The target is an acyl carrier protein from Streptomycetaceae.

Target sequence: MSTVDETQHTWSSDDPVIVRATAIVAQTLGRDAESLRPESVLADGPGADEEGLANVASLLEMELDIDGLYEDAGDWETVGDILDSVHDQTA

Starting nanobody (VHH), numbered sequentially along the chain: QVQLQESGGGLVQPGGSLRLSCAASGFTSDNSMNSWVRQAPGEGREWVSSILTGDGRTYYADSVKGRFTIARDNVKNTLYLLMDSLKSDDTAVYYCARLDLAPPPTTSWGQGTQVTVSS

The predicted pose of the binder on its target:
């Protein structure tokens, strides 16, 4: 039985765009991609201040050829928030 | 099999310049993000700059805009970071990183090169 309401995400962790986005986030924040989970809190690790998240947005837009992430970056609190933004802009 | 080797770091006075190099062996993909990332003592990693293999767009962290230039020599498969107007806050180990975006994505990191800006 699927229980998607617990994760509250519309994307699959196996979606190639989500996998690529996770890898970009991990490299930019200096973290291991396999340790990042949607519930991971960005402020719990280094590099996720306002400038760092703006950098993440820029790299994601560049590498995934999407727009609109920079406007969202100020509201990101978890890795899942970033991936939601990416999914919304690639749908 | 992709190996990244940085060089060009050293000790420099404030206002000085350095050029970092990152030589890639097995660097074959057009679909990769090439980046410089740095880590100051006691801090997390900080992204510095990236260049795409495709159209060659470049991006910079606000803290280095106007002072640093990322460049790549496709003939030599070498990534560069030209650093001007260095400040003490630029002291860090600088890593080059390559994220190959072909499925499945893979990341390669160099060993790092130390840049020390000290008055």
């Amino acid at each position: 039985m699927s229980t998607v309401d617990e994760t509250q995400h519309t994307w699959s962790s196996d979606d190639p765009v989500i996998v690529r986005a996770t890898a970009i986030v991990a490299q930019t924040l200096g973290r291991d991609a396999e340790s990042l989970r949607p519930e991971s809190v960005l402020a719990d690790g280094p590099g996720a201040d306002e400038e760092g998240l703006a950098n993440v947005a820029s790299l994601l837009e560049m590498e995934l050829d999407i727009d609109g992430l920079y406007e969202d970056a100020g509201d990101w609190e978890t890795v899942g928030d970033i991936l939601d933004s990416v999914h919304d802009q690639t749908a | 099999q992709v190996q990244l080797q940085e060089s060009g770091g050293g000790l420099v006075q404030p206002g000085g310049s350095l050029r970092l190099s990152c030589a890639a062996s097995g660097f074959t993909s057009d679909n990769s993000m090439n980046s410089w990332v740095r880590q100051a003592p006691g801090e997390g990693r900080e992204w510095v700059s990236s260049i795409l293999t495709g159209d060659g767009r470049t991006y910079y962290a606000d803290s280095v805009k106007g002072r640093f230039t990322i460049a790549r020599d496709n003939v030599k498969n070498t990534l560069y970071l030209l650093m001007d107007s260095l400040k003490s806050d630029d002291t860090a180990v600088y890593y080059c990183a390559r994220l190959d975006l072909a499925p499945p994505p893979t990341t390669s990191w160099g060993q790092g090169t130390q840049v020390t800006v000290s008055s």

Every structure and binding effect described here is a computed prediction, not a measurement.

## Met33Ala

The binder's Met33, in CDR1, rests against target Gln27, Leu59 and Glu63. Can you tell me whether Met33Ala improves affinity?

No, predicted affinity drops, and the starting design remains the incumbent. The mutant has no reliable pose, perhaps because alanine leaves a gap that methionine fills.

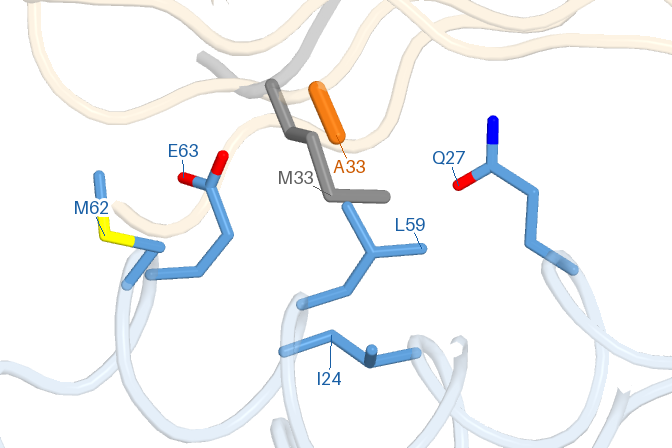
Met33Ala, with the old side chain gray, the new one orange, and target residues including Gln27, Leu59 and Glu63 blue. Only one of the repeated predictions is pictured each time, with dashes for its possible hydrogen bonds; some don't hold up in repeat predictions, and the text doesn't count them.

## Ala97Lys

In the binder's CDR3, Ala97 touches target Gln27. How would you characterise the outcome of Ala97Lys?

Predicted binding is impaired, and the mutant cannot be placed with confidence. A long, charged side chain may not fit where a methyl group does.

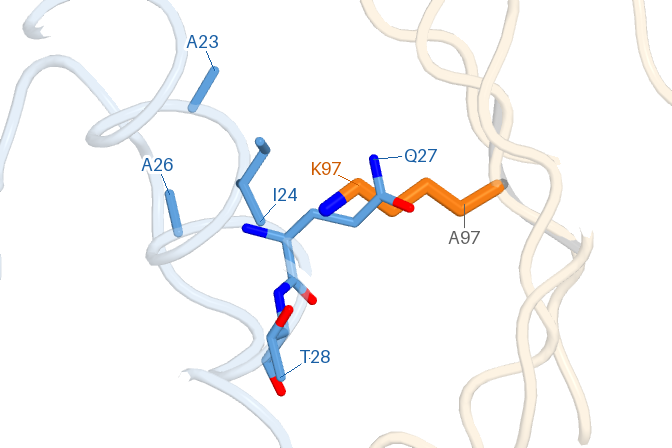
Ala97Lys laid onto the earlier pose, near target Ala26, Gln27 and Thr28.

## Thr107His

Thr107, also in CDR3, only grazes target Gln27. Would Thr107His outcompete the incumbent?

No, it is predicted to lose. No dependable pose emerges, and so slight an original contact does little to explain why.

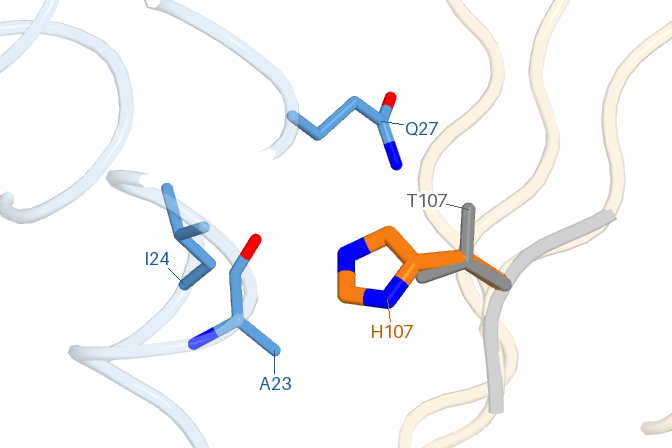
Thr107His laid onto the earlier pose, near target Ala23, Ile24 and Gln27.

## Met33Pro and Leu101Phe

Binder Met33 meets target Gln27, Leu59 and Glu63, and CDR3's Leu101 also leans on that glutamate. Is Met33Pro with Leu101Phe bad news?

Yes, it is bad news for predicted binding, and the pose is uncertain. Proline could distort CDR1, or phenylalanine could crowd the interface; we cannot separate the two.

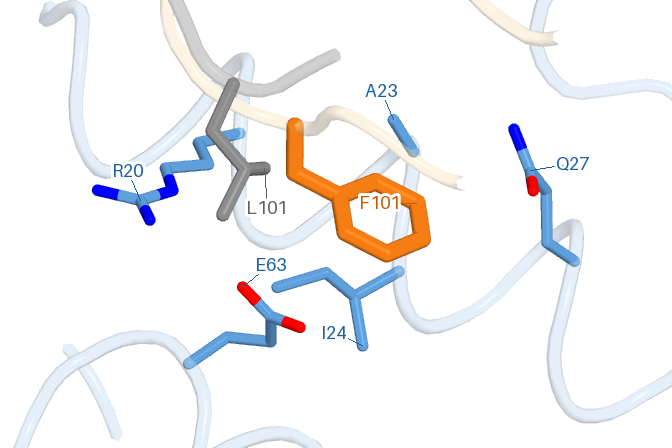
Leu101Phe, with target residues including Arg20, Ile24 and Glu63.

## Leu52Asn and Pro105Val

CDR2's Leu52 lies against target Met62 and Glu63, and CDR3's Pro105 against target Val19 and Arg20. What do Leu52Asn and Pro105Val together do to binding strength?

Predicted strength increases, and both mutations are carried forward. Asn52 hydrogen-bonds to target Glu63, while Val105 keeps proline's partners. An amide plausibly suits a carboxylate neighbour better than leucine does, but neither mutation can be credited alone.

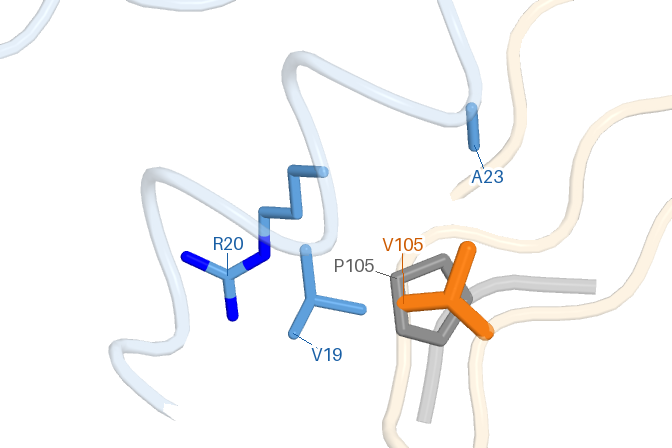
Pro105Val, with target Val19, Arg20 and Ala23.

## Met33Ala with Asn52 and Val105

Binder Met33 now contacts target Ile24, Gln27 and Glu63. Is Met33Ala worse than this incumbent?

Yes, it is predicted to be far worse, again without a trustworthy pose. Losing in both backgrounds suggests that methionine's bulk supports the interface or its own loop.

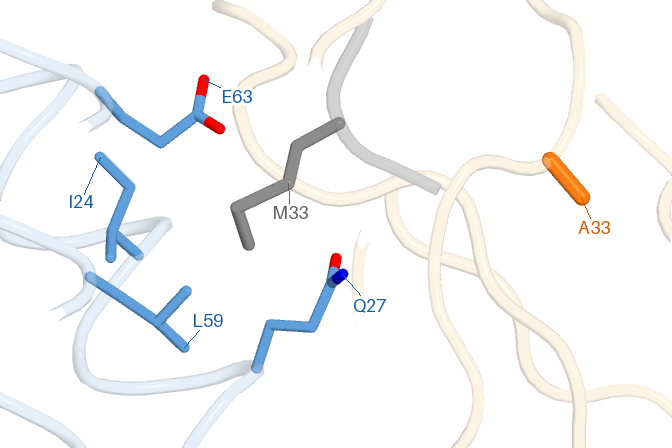
Met33Ala laid onto the earlier pose, near target Ile24, Gln27, Leu59 and Glu63.

## Tyr59Arg

Tyr59, in CDR2, sits against target Leu59 and Met62. Could you tell me whether Tyr59Arg improves affinity?

Yes, predicted affinity improves greatly, making this mutant the incumbent. Arginine keeps those contacts and adds a hydrogen bond to target Ser58. Its hydrocarbon stem probably stands in for the ring while its polar tip reaches the hydroxyl.

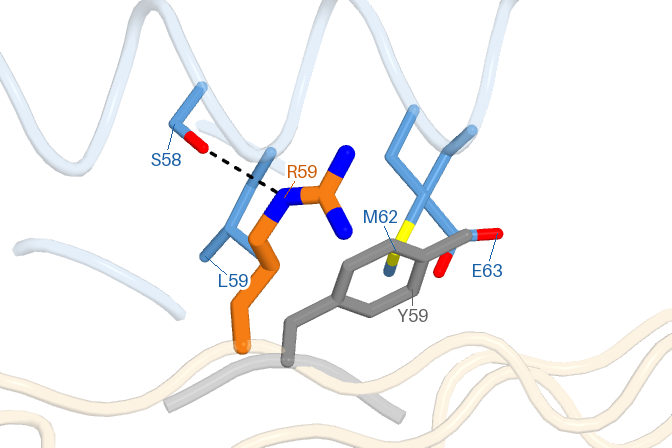
Tyr59Arg, with target Ser58, Leu59, Met62 and Glu63.

## Leu101Ala

Binder Leu101 now touches target Arg20, Ile24 and Glu63, and its backbone hydrogen-bonds to that arginine. What outcome do you expect from Leu101Ala?

Predicted binding improves, and the mutation is kept. Alanine merely brushes target Ala23, but the pose shifts. Binder Arg45 and Asn52 gain hydrogen bonds to the target backbone at Arg31 and Met62 respectively, and binder Leu99 reaches target Leu59. Binder Met33 leaves target Ile24 and Glu63, and binder Ser35 releases target Gln27. Removing bulk may let the whole nanobody settle more favorably.

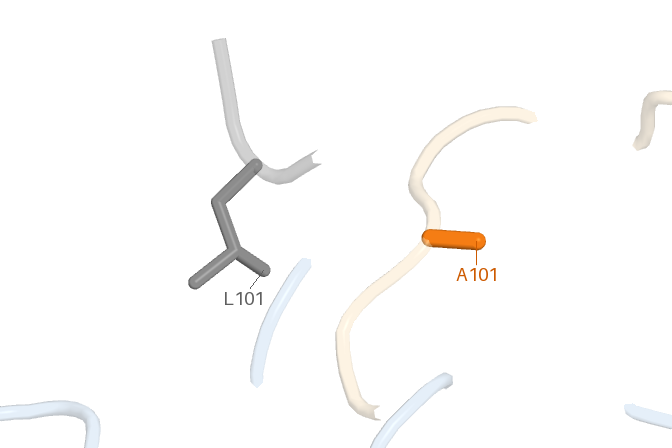
Leu101Ala, with the old binder laid onto the new pose and no target residue close enough to draw.

## Pro104Lys

Pro104, in CDR3, makes no lasting contact with the target. Would Pro104Lys outcompete the incumbent?

Yes, the prediction is that it would, so it takes over. Lysine makes no lasting contact either, leaving the gain unexplained by contacts. Altered loop flexibility or distant attraction to this acidic target are possibilities.

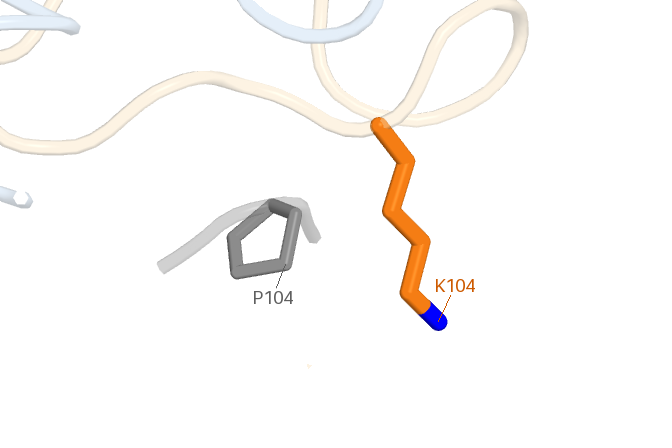
Pro104Lys, with the old binder laid onto the new pose and no target residue close enough to draw.

## Ala101Leu

In this incumbent, the backbone of binder Ala101 hydrogen-bonds to target Gln27. May I ask whether Ala101Leu is bad news?

Yes, very bad news for predicted binding. Leucine again touches target Arg20 and Glu63, with a backbone hydrogen bond to the arginine. The pose shifts and some older contacts return, but hydrogen bonds from binder Asn34, Asn52 and Arg98 to target Glu63, Met62 and Gln27, respectively, disappear. The larger side chain seems to buy local contact at the expense of the wider fit.

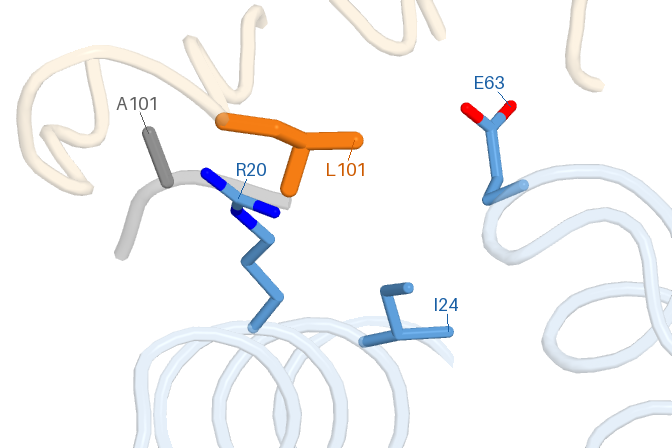
Ala101Leu near target Arg20, Ile24 and Glu63, with the old binder laid onto the new pose.

## Thr58Ser and Arg98Tyr

CDR2's Thr58 skims target Met62, and CDR3's Arg98 hydrogen-bonds through its backbone to target Gln27. What is the impact of Thr58Ser with Arg98Tyr?

Predicted binding strength is about the same, so the incumbent stays. Binder Ser58 still skims the methionine, while Tyr98 has no stable partner. In a shifted pose, binder Asn34, Asn52 and Leu99 lose hydrogen bonds, while its Met33 regains packing and its Ser35 bonds to target Gln27. These exchanges may roughly cancel.

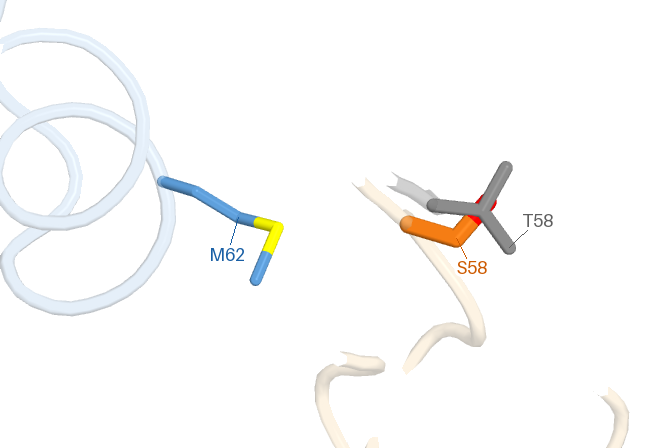
Thr58Ser, with target Met62.

## Ala101Asp

Return to binder Ala101, whose backbone bonds to target Gln27. Is Ala101Asp worse than the incumbent?

Yes, it is predicted to bind far worse, with no convincing pose. Aspartate adds both bulk and a charge that is costly to bury, next to the binder's already acidic Asp100. Together with the leucine results, this suggests a preference for something small and neutral.

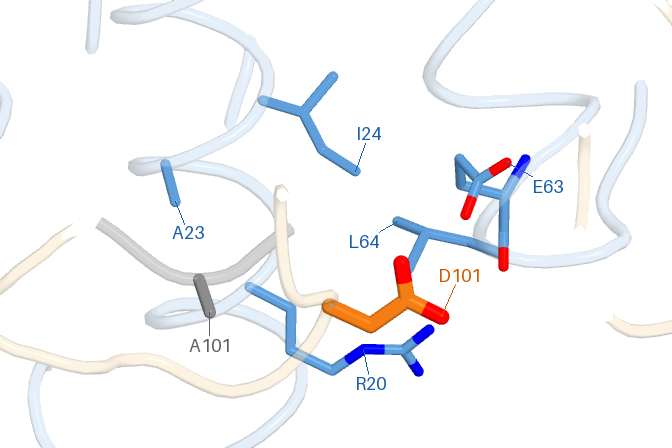
Ala101Asp laid onto the earlier pose, near target Arg20, Ile24 and Glu63.

## Asp100Asn

CDR3's Asp100 contacts target Arg20 and Ile24, forming a salt bridge with the arginine, but also lies near the like-charged target Glu63. Would you say Asp100Asn improves affinity?

No, predicted affinity drops sharply, and the pose becomes uncertain. Asparagine keeps roughly the same shape without the charge, so the salt bridge probably outweighs any repulsion from the glutamate.

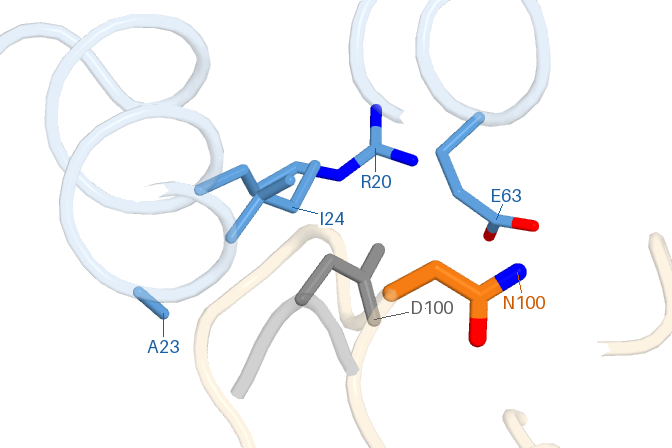
Asp100Asn laid onto the earlier pose, near target Arg20, Ile24 and Glu63.

## Asn52Phe

Binder Asn52 rests on target Met62 and hydrogen-bonds to its backbone. How would you describe the outcome of Asn52Phe?

Predicted binding is severely impaired. The ring meets target Leu59, Met62 and Glu63, and the shifted pose adds packing elsewhere. However, binder Asn34 loses its hydrogen bond to target Glu63, and binder Arg98 and Leu99 lose theirs to target Gln27. Like leucine, phenylalanine cannot offer the amide's hydrogen bond, and extra packing apparently does not compensate.

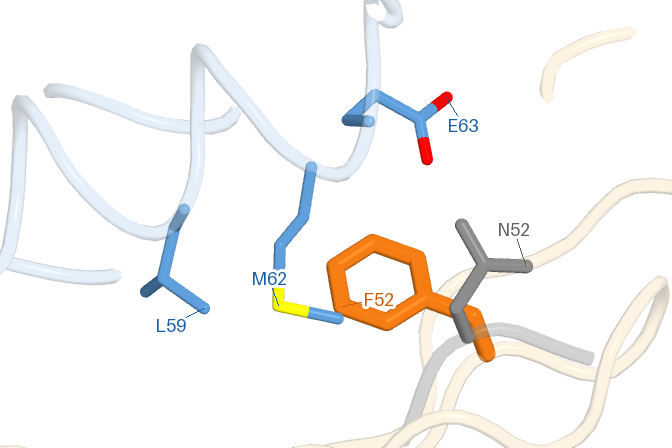
Asn52Phe, with target Leu59, Met62 and Glu63.

## Ile51Arg

Ile51, in CDR2, has only glancing contact with target Met62 and Glu63. Would Ile51Arg outcompete the incumbent?

No, it is expected to lose badly, and no reliable pose is found. The contacts say little about why. This position usually points into a nanobody's core, where a charge could unsettle CDR2.

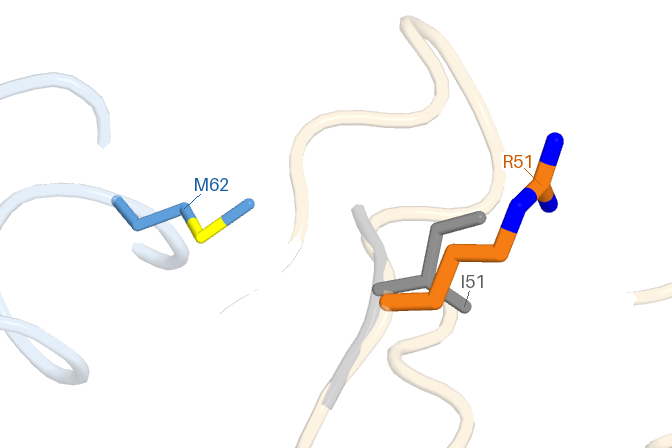
Ile51Arg, with target Met62.

## Ala102Glu and Val105Phe

In CDR3, Ala102 lightly touches target Ala23, Gln27 and Ala33, while Val105 now has no consistent partner. Is Ala102Glu with Val105Phe bad news?

Yes, predicted binding is much weaker. Glu102 finds no stable contact, and Phe105 settles against target Val19 and Arg20. Elsewhere, binder Asn34 loses target Glu63, and binder Asp62 loses target Glu51. Either the added negative charge or the bulky ring could be responsible.

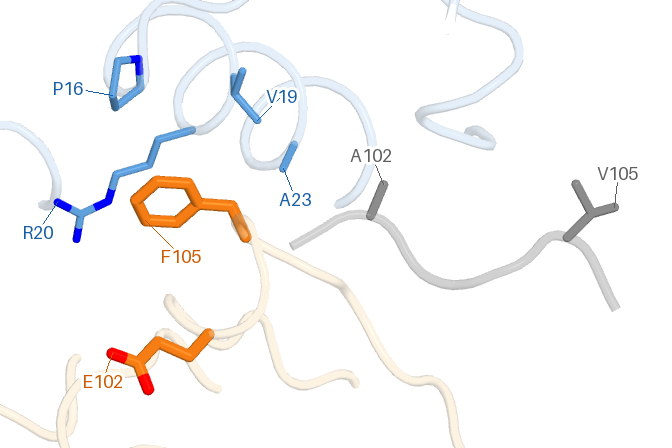
Val105Phe and Ala102Glu, with target Pro16, Val19, Arg20 and Ala23 and the old binder laid onto the new pose.

## Arg57Leu

CDR2's Arg57 lies along target Met62 and hydrogen-bonds to its backbone. What does Arg57Leu do to binding strength?

Computed strength decreases greatly. Leucine holds no steady contact, and the binder adopts a different pose. Arginine's reach and hydrogen-bonding tip probably help anchor CDR2, and leucine has neither.

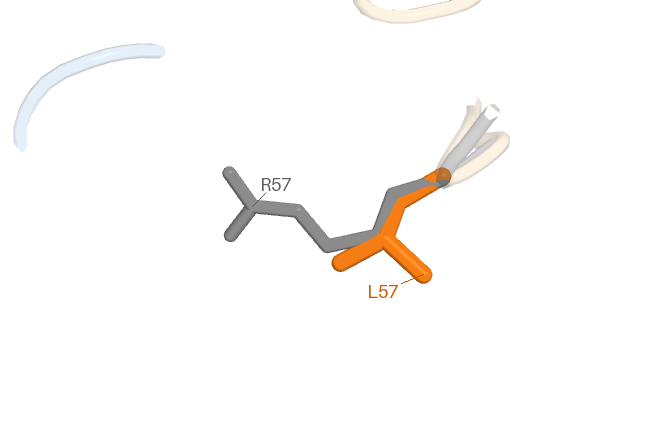
Arg57Leu, with the old binder laid onto the new pose and no target residue close enough to draw.

## Arg59Tyr

Binder Arg59 hydrogen-bonds to target Ser58 and touches target Leu59 and Met62. Is Arg59Tyr worse than the incumbent?

Yes, it is predicted to be far worse. Tyrosine contacts target Ser58 and Met62 without the hydrogen bond. The pose shifts, restoring some older contacts but breaking the incumbent's hydrogen bonds at binder Asn34, Asn52 and Arg98. Swaps in both directions favor arginine, plausibly because it combines packing with a well-placed polar tip.

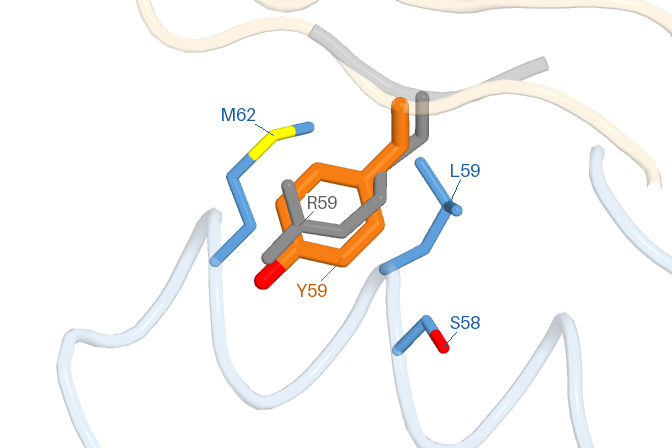
Arg59Tyr, with target Ser58, Leu59 and Met62.

## What does this target want?

The best design carries Leu52Asn, Tyr59Arg, Leu101Ala, Pro104Lys and Pro105Val. It is predicted to bind far better than the start, with a confidently modelled interface.

Final sequence: QVQLQESGGGLVQPGGSLRLSCAASGFTSDNSMNSWVRQAPGEGREWVSSINTGDGRTRYADSVKGRFTIARDNVKNTLYLLMDSLKSDDTAVYYCARLDAAPKVTTSWGQGTQVTVSS

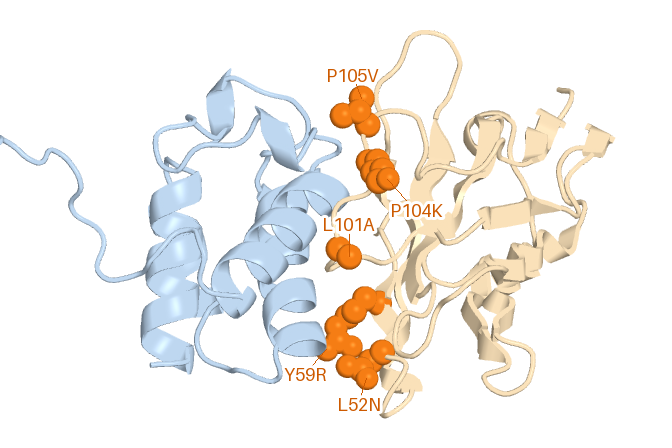
The whole final complex, with the target pale blue, the binder pale orange, and side chains that differ from the start as orange spheres.

In CDR2, the predictions favor side chains that both pack and donate hydrogen bonds: Asn52 and Arg57 for the backbone of target Met62, and Arg59 for target Ser58. In CDR3, they favor a negative charge at 100, facing target Arg20, and a small, neutral residue at 101. In that arrangement, the binder's backbone at 98, 99 and 101 bonds to target Gln27, while its hydrophobic Leu99 covers target Ile24 and Leu59. Lysine is preferred to proline at binder position 104, for reasons the contacts do not reveal.

Around these, binder Asn34 bonds to target Glu63. The framework contributes too: Arg45 bonds to the backbone of target Arg31, Trp47 rests on target Thr28, Asn55 and Leu59, and Asp62 meets target Glu51.

The predictions disfavor replacing those CDR2 donors with hydrophobic or aromatic residues, neutralising binder Asp100, or enlarging its Ala101. In the backgrounds tried, they also disfavor long positive side chains at binder positions 51 and 97, histidine at 107, and alanine at 33. Above all, they warn against gaining local packing at the cost of the hydrogen bonds spread across the interface.